# Substitutions in an antibody Fv against a PTS EIIB domain

The target was a PTS EIIB type-2 domain-containing protein from Bacillota.

Target sequence: MAQKRILCACGTGIATSTVVANKVRQLCKDNGIDATVDTCKVTEAAQRAVAIKADLIVGSTQVPGDTKGIPIVIGMAFLSGLKLPETKEKILEILKK

Starting Fv, numbered sequentially along each chain: VH: EVQLVESGGGLVQPGKSLKLSCEASGFTFSKEGMHWVRQAPGRGLESVAYILNNGNVAKYADAVKGRFTVSRDNAKNLLFLQMNILKSEDTAMYYCARGDGRLDYWGQGTMVTVSS VL: DIQMTQSPSSLPASLGDRVTINCQASQDIWSYVNWYQQKPGKAPKLLIYYADRLEDGVPSRFSGSGSGRDSSFTISSLESEDIGSYYCQQADKVPYTFGPGTKLEIK

Backbone model:
Amino acid sequence: MAQKRILCACGTGIATSTVVANKVRQLCKDNGIDATVDTCKVTEAAQRAVAIKADLIVGSTQVPGDTKGIPIVIGMAFLSGLKLPETKEKILEILKK
Amino acid sequence: EVQLVESGGGLVQPGKSLKLSCEASGFTFSKEGMHWVRQAPGRGLESVAYILNNGNVAKYADAVKGRFTVSRDNAKNLLFLQMNILKSEDTAMYYCARGDGRLDYWGQGTMVTVSS
Amino acid sequence: DIQMTQSPSSLPASLGDRVTINCQASQDIWSYVNWYQQKPGKAPKLLIYYADRLEDGVPSRFSGSGSGRDSSFTISSLESEDIGSYYCQQADKVPYTFGPGTKLEIK
């Protein structure tokens, strides 16, 4: 499988994006997915995701701007602990295509 | 009010099969992940199985993999546990429980005894 | 499966005592830890989730904390109705695994 590129974006700060990114990295590792996971502010996410040709954006909130069809998953579950299995499965389904 | 009612327990011989049911009411069943948790007499709680809200993903404890199958019928608000090749160590109270991230509602359990 | 340990296994205590139960995971579970109370002959009841969040209707004398591999659960002033067994549970990866339990007894 080709290496996947994932962008984690949060509106509340870089520290929150880092927590989500670490969780996404662990999810990929646990499932044998070769991925790079970068972080940014949510306001930069659309432009940056397009520029790096991201396979997925994981946002803590709605991501503004035109993402050119790049899939977006709302990753609040990683910060709340609620609905975590459902969120993980959505991410895995997207990355396995 | 949220209710979970397990049924299908009983006495069964080793190597045989048994199917448990859990009927859910008082909430939108198809939006919730569901669990089977067991407790041997005088022992602690042990996870058995998990099934995603849409039924497409199931996970099992190592002790039951390949022998037990969890499934759900969201149209009928039913959760199932098919238990095959039963062993004496499967003797326990079996609870169904609701939740993703926490098990906030539990049934009262159904007893399964595996004995010669 | 993530292994959970729990200490002490048995805890005799007096009414009014501050009681603390500890739990440790075999790997980093962040703050994904829950605590349950089980009274004899009853189904378990959720008290605490996400390490320190109190479930609705649970008295404020119950609290929790935890991050990484380590977590704890505290009853600030023990009451007679608090007799029972207490279980931690990791909620990082399904199936969620439980600690072995702590039996709390009034001495």

All structures and outcomes described here were computed predictions, and none was tested by experiment.

The first variant, VH R102I with VL K93N, left the Fv a weaker binder in prediction. Each substitution removed a positive charge, from CDR-H3 and CDR-L3 respectively. Neither the starting Fv nor the variant could be placed reliably on the target, so no contact explained the difference. The starting sequence remained the working design.

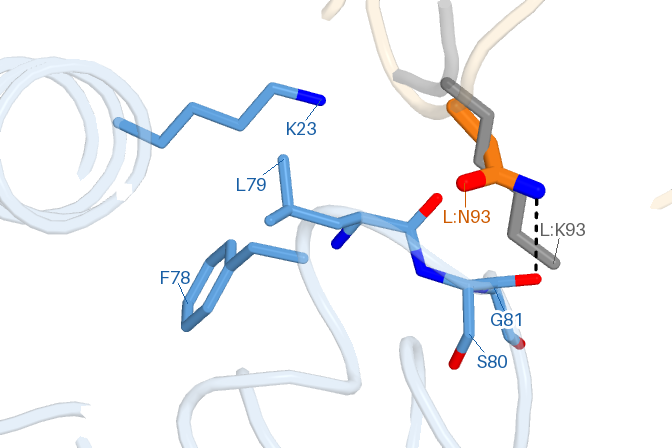
VL K93N near target K23 and F78 to G81, with the earlier Fv laid onto the new pose, the old side chain gray, the new one orange and target residues blue. Throughout, dashed lines are the polar contacts of just the one model drawn; some don't hold up in repeat predictions, and the text doesn't count them.

Carrying VH D100E and VL Y49T, the Fv was expected to attach less firmly. One substitution lengthened an acidic side chain in CDR-H3, and the other exchanged a framework aromatic ring for a small polar group. The binding mode was still uncertain, which left the cause open, and both were discarded.

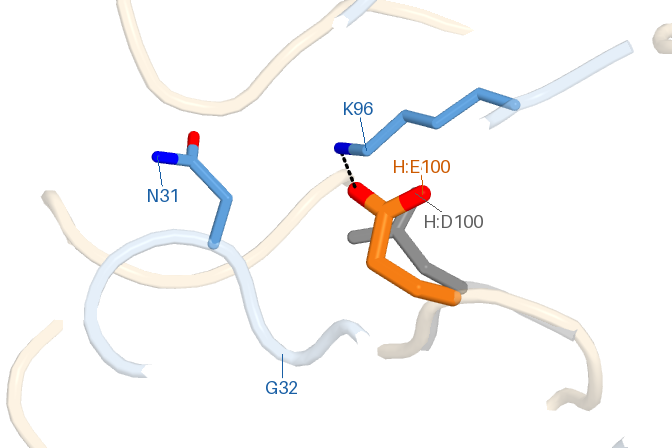
VH D100E near target N31, G32 and K96, with the earlier Fv laid onto the new pose.

After VH L52F and VL Y32F, the modelled interface was plausibly less stable. CDR-H2 gained an aromatic ring and CDR-L1 lost a hydroxyl, but without a dependable structure neither change could be tied to a contact. The working design stayed as it was.

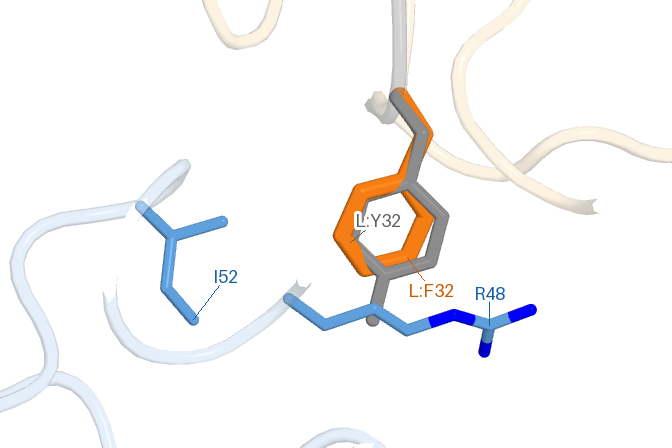
VL Y32F near target R48 and I52, with the earlier Fv laid onto the new pose.

In silico, VH N53P with VH R102K raised affinity for the target. A well-defined complex now emerged, in which VH K102 lay against target loop residue L82 and VH P53 grazed target E86. Lysine's methylene chain can pack against a leucine, and proline may have stiffened CDR-H2, though their contributions could not be separated. Both entered the working design.

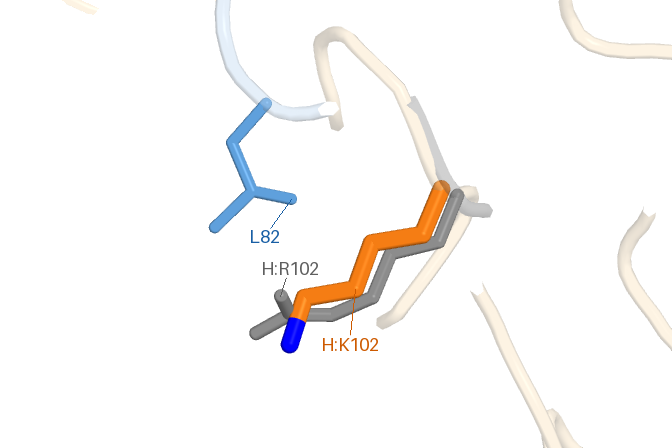
VH R102K beside target L82.

VH K31I and VL R53Y made the Fv a much weaker predicted binder. In the working design, the backbone of VH K31 had hydrogen-bonded to target K83, and VL R53 had bonded to the backbone of target S80. The variant had no reliable placement. Replacing flexible, charged side chains with more hydrophobic ones may have disturbed these polar contacts, and the pair was dropped.

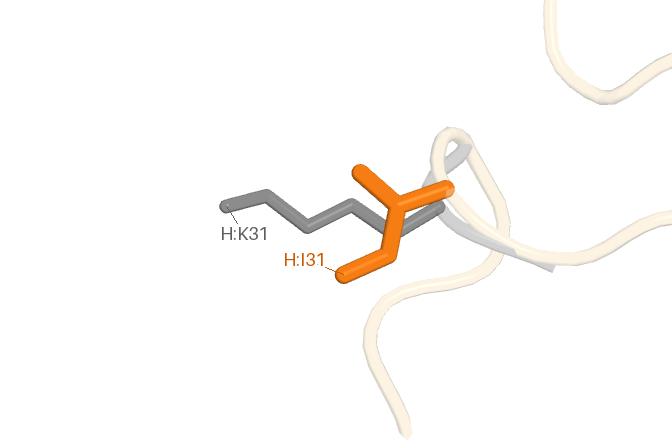
VH K31I, with the variant laid onto the earlier pose and no target residue near enough to be drawn.

With VH Y50V and VH V57H, the Fv was predicted to attach far less firmly. VH Y50 had rested on target P85 and VH V57 on target E89, a turn apart on one helix, and afterward the complex was poorly defined. A tyrosine ring offers proline a broad face that valine cannot match, a plausible cause, although the larger histidine may also have interfered. Neither was kept.

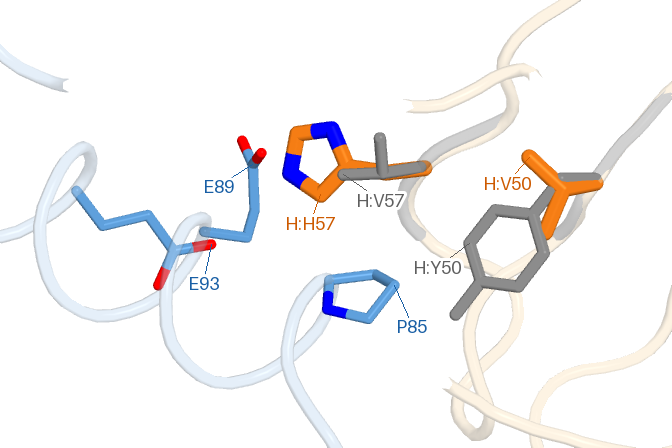
VH V57H and VH Y50V near target P85, E89 and E93, with the variant laid onto the earlier pose.

The computed interface after VH P53T and VH D100G was plausibly more stable. VH D100 had packed against target K83 and P85 and formed a salt bridge with K83, but it also sat close to the like charge of target E86. Glycine gave up those side-chain contacts, kept the backbone-to-backbone hydrogen bond with K83 and added another with target L84. Meanwhile VH T53 met E86 more fully than proline had, and VH Y50 gained a hydrogen bond to the same glutamate. Relief of repulsion and better backbone pairing may have outweighed the lost salt bridge. Both substitutions were carried forward.

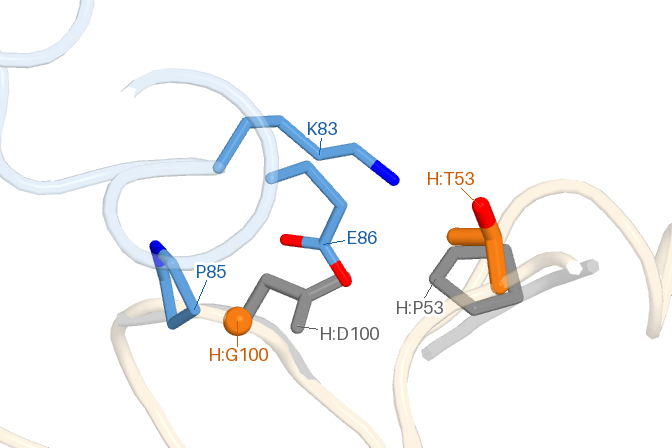
VH D100G and VH P53T with target K83, P85 and E86.

By calculation, VH T53S with VH G100D lowered affinity. The restored aspartate recovered its salt bridge to target K83, but again approached target E86 and lacked the backbone bond to target L84. Serine, without threonine's methyl group, only brushed E86, and the bond from VH Y50 to E86 disappeared. This near reversal supported the idea that an acid suited VH position 100 poorly, without isolating it. The working design kept VH T53 and G100.

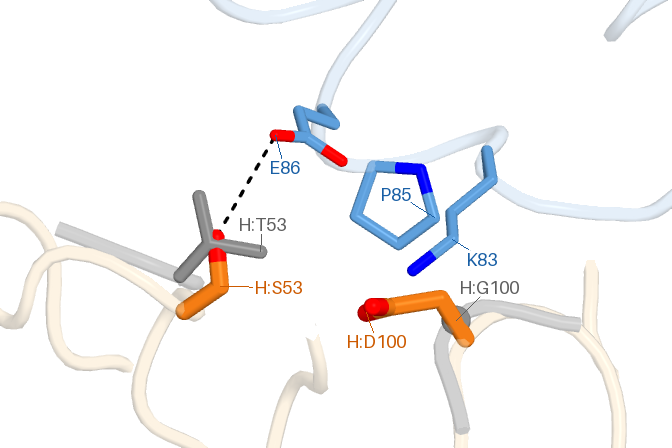
VH G100D and VH T53S with target K83, P85 and E86.

VH G33A alone left a weaker binder in the model. Glycine and alanine both made only marginal contact with target E86, and the differences appeared elsewhere: VH Y50 lost its hydrogen bond to E86, VH L52 came off target P85, and VL R53 lost its bond to the target S80 backbone. The added methyl group perhaps altered CDR-H1 or crowded its neighbors enough to shift how the Fv sat. Glycine was retained.

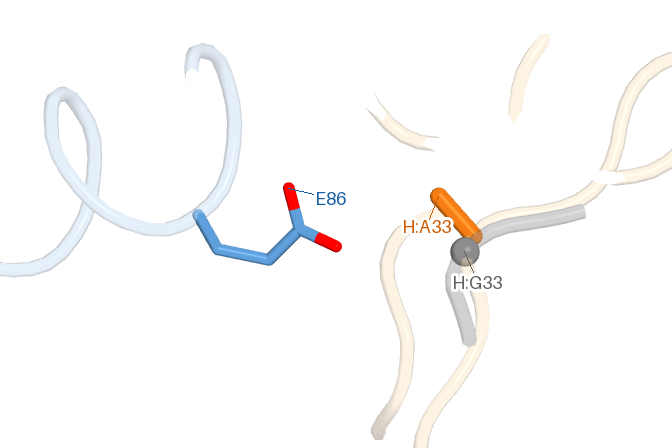
VH G33A beside target E86.

Carrying VL K93R and VL V94I, the Fv was expected to hold the target far less firmly. Arginine formed a salt bridge with target D30 just as lysine had, and isoleucine lay against target P85 as valine had. The contacts therefore did not explain so large a loss from conservative changes, and the variant was set aside.

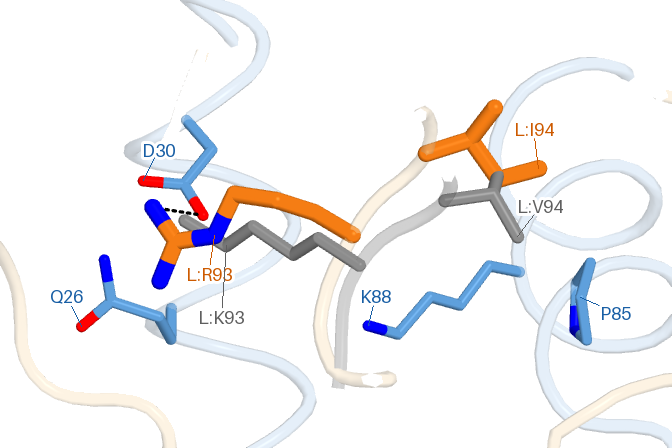
VL K93R and VL V94I with target Q26, D30, P85 and K88.

Following VH T53G and VL Y50W, the predicted interface was plausibly much less stable. VH T53 had packed against target E86, while VL Y50 had covered target L79, S80 and G81 and hydrogen-bonded to the L79 backbone, where a helix gives way to a loop. No trustworthy binding mode remained. Glycine offers no side chain for packing, and tryptophan is bulkier than tyrosine and lacks its hydroxyl, so either could have been responsible. Both were rejected.

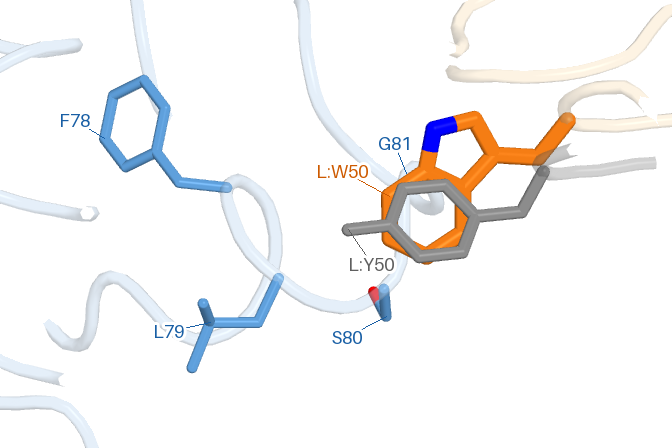
VL Y50W with target F78, L79, S80 and G81.

In silico, VH L52R with VH V57R reduced affinity. VH L52 had lain across target P85, E86 and E89, with VH V57 also against E89. Both arginines formed salt bridges to E89, and VH R52 reached target E93 as well. However, position 52 no longer packed against P85 or E86, and the hydrogen bonds from VH Y50 to E86 and from VL R53 to target S80 were lost. The new ion pairs may not have repaid the cost of desolvating and ordering long, neighboring cations. The working design was unchanged.

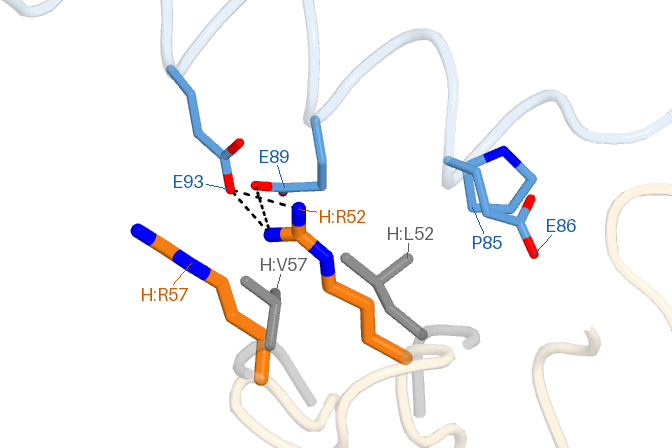
VH L52R and VH V57R with target P85, E86, E89 and E93.

VH L52S made the Fv a stronger predicted binder. Serine surrendered leucine's packing against target P85, E86 and E89, keeping only a glancing contact with E89. Around it, VH Y50 moved its hydrogen bond from E86 to E89 and packed there too, and VL Y32 gained packing against target F78. The backbone bond between VH G100 and target L84 was lost, as was the bond from VL R53 to target S80, so neither appeared indispensable. Because the substitution came alone, the gain belonged to it, perhaps because a smaller side chain let the tyrosines settle more favorably. It joined the working design.

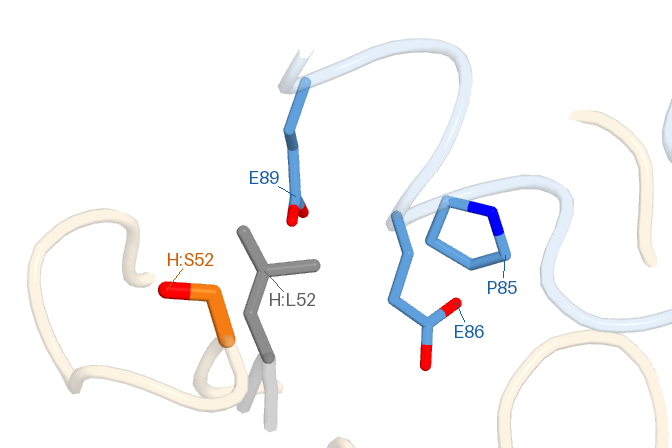
VH L52S with target P85, E86 and E89.

Bearing VL A91I, the Fv was predicted to attach much less firmly. The CDR-L3 alanine had only just reached target L84, and with isoleucine the complex could no longer be modelled with confidence. Light contact apparently did not mean spare room, and the branched side chain may have crowded the target or nearby Fv loops. Alanine stayed.

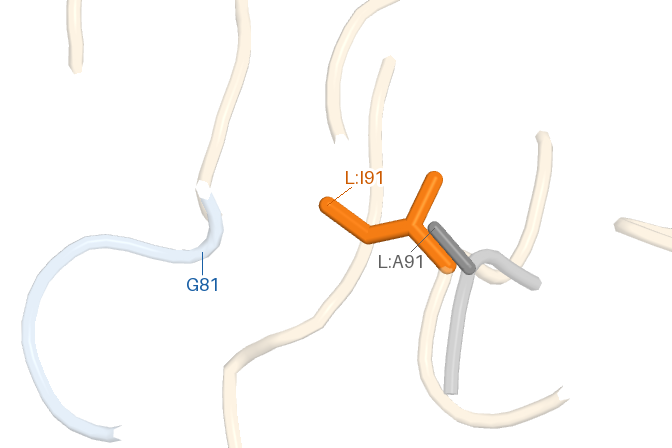
VL A91I near target G81.

The modelled interface after VL W30E and VL Y32H was plausibly far less stable. VL W30 had rested on target helix residues N22 and K23. VL Y32 had packed among target K23, F78, G81 and L84, hydrogen-bonding to K23 and the F78 backbone. The variant's placement was uncertain. Although glutamate might in principle pair with K23, the loss of broad aromatic surfaces and the tyrosine hydroxyl probably mattered more. Neither substitution was tested alone, and neither was adopted.

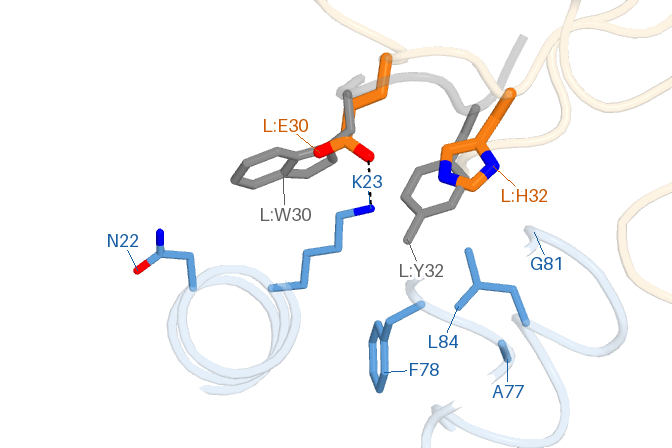
VL Y32H and VL W30E with target N22, K23, A77, F78, G81 and L84.

The best design overall carried VH L52S, N53T, D100G and R102K relative to the start, with VL unchanged. It was predicted to bind far better than the starting Fv, through a confidently modelled interface.

Final sequence: VH: EVQLVESGGGLVQPGKSLKLSCEASGFTFSKEGMHWVRQAPGRGLESVAYISTNGNVAKYADAVKGRFTVSRDNAKNLLFLQMNILKSEDTAMYYCARGGGKLDYWGQGTMVTVSS VL: DIQMTQSPSSLPASLGDRVTINCQASQDIWSYVNWYQQKPGKAPKLLIYYADRLEDGVPSRFSGSGSGRDSSFTISSLESEDIGSYYCQQADKVPYTFGPGTKLEIK

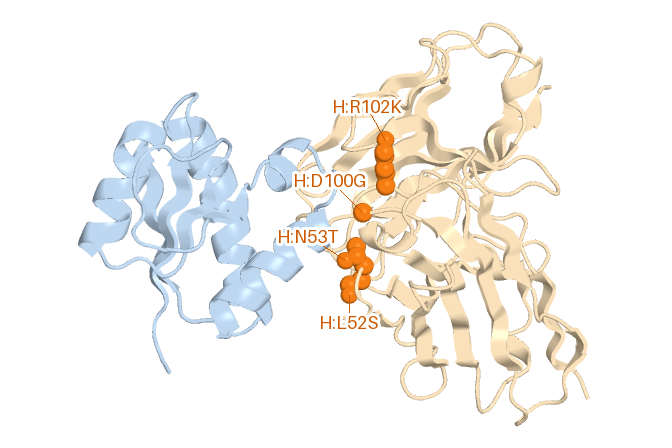
The whole final complex, with the target pale blue, the Fv pale orange and side chains that differ from the start shown as orange spheres.

The predictions favored a binder that gripped the target's G81 to K83 loop and the helices around it. Target L82 was met by the nonpolar surfaces of VH K102 and VL Y49. Target K83 took a salt bridge from the acidic VH E32 and hydrogen bonds from the backbones of VH K31 and G100. Aromatic side chains covered the helices: VL W30 at target N22 and K23, VL Y32 around target K23 and F78, VL Y50 at target L79 and S80, and VH Y50 at target P85 and E89, with each of these tyrosines also hydrogen-bonding. Compact valines, VL V94 and VH V57, added packing at P85 and E89, while VL D92 and K93 paired with target K88 and D30.

Small residues were preferred at VH 33, VH 52 and VL 91, as single substitutions showed. Glycine at VH 100 and threonine at VH 53 were favored as a pair. The predictions argued against an acid near target E86, added bulk at the small positions, and arginines at VH 52 and 57 together, despite their salt bridges. Every variant that replaced an interface aromatic fared worse, though always alongside another substitution, and even conservative enlargement of VL 93 and 94 together was strongly disfavored.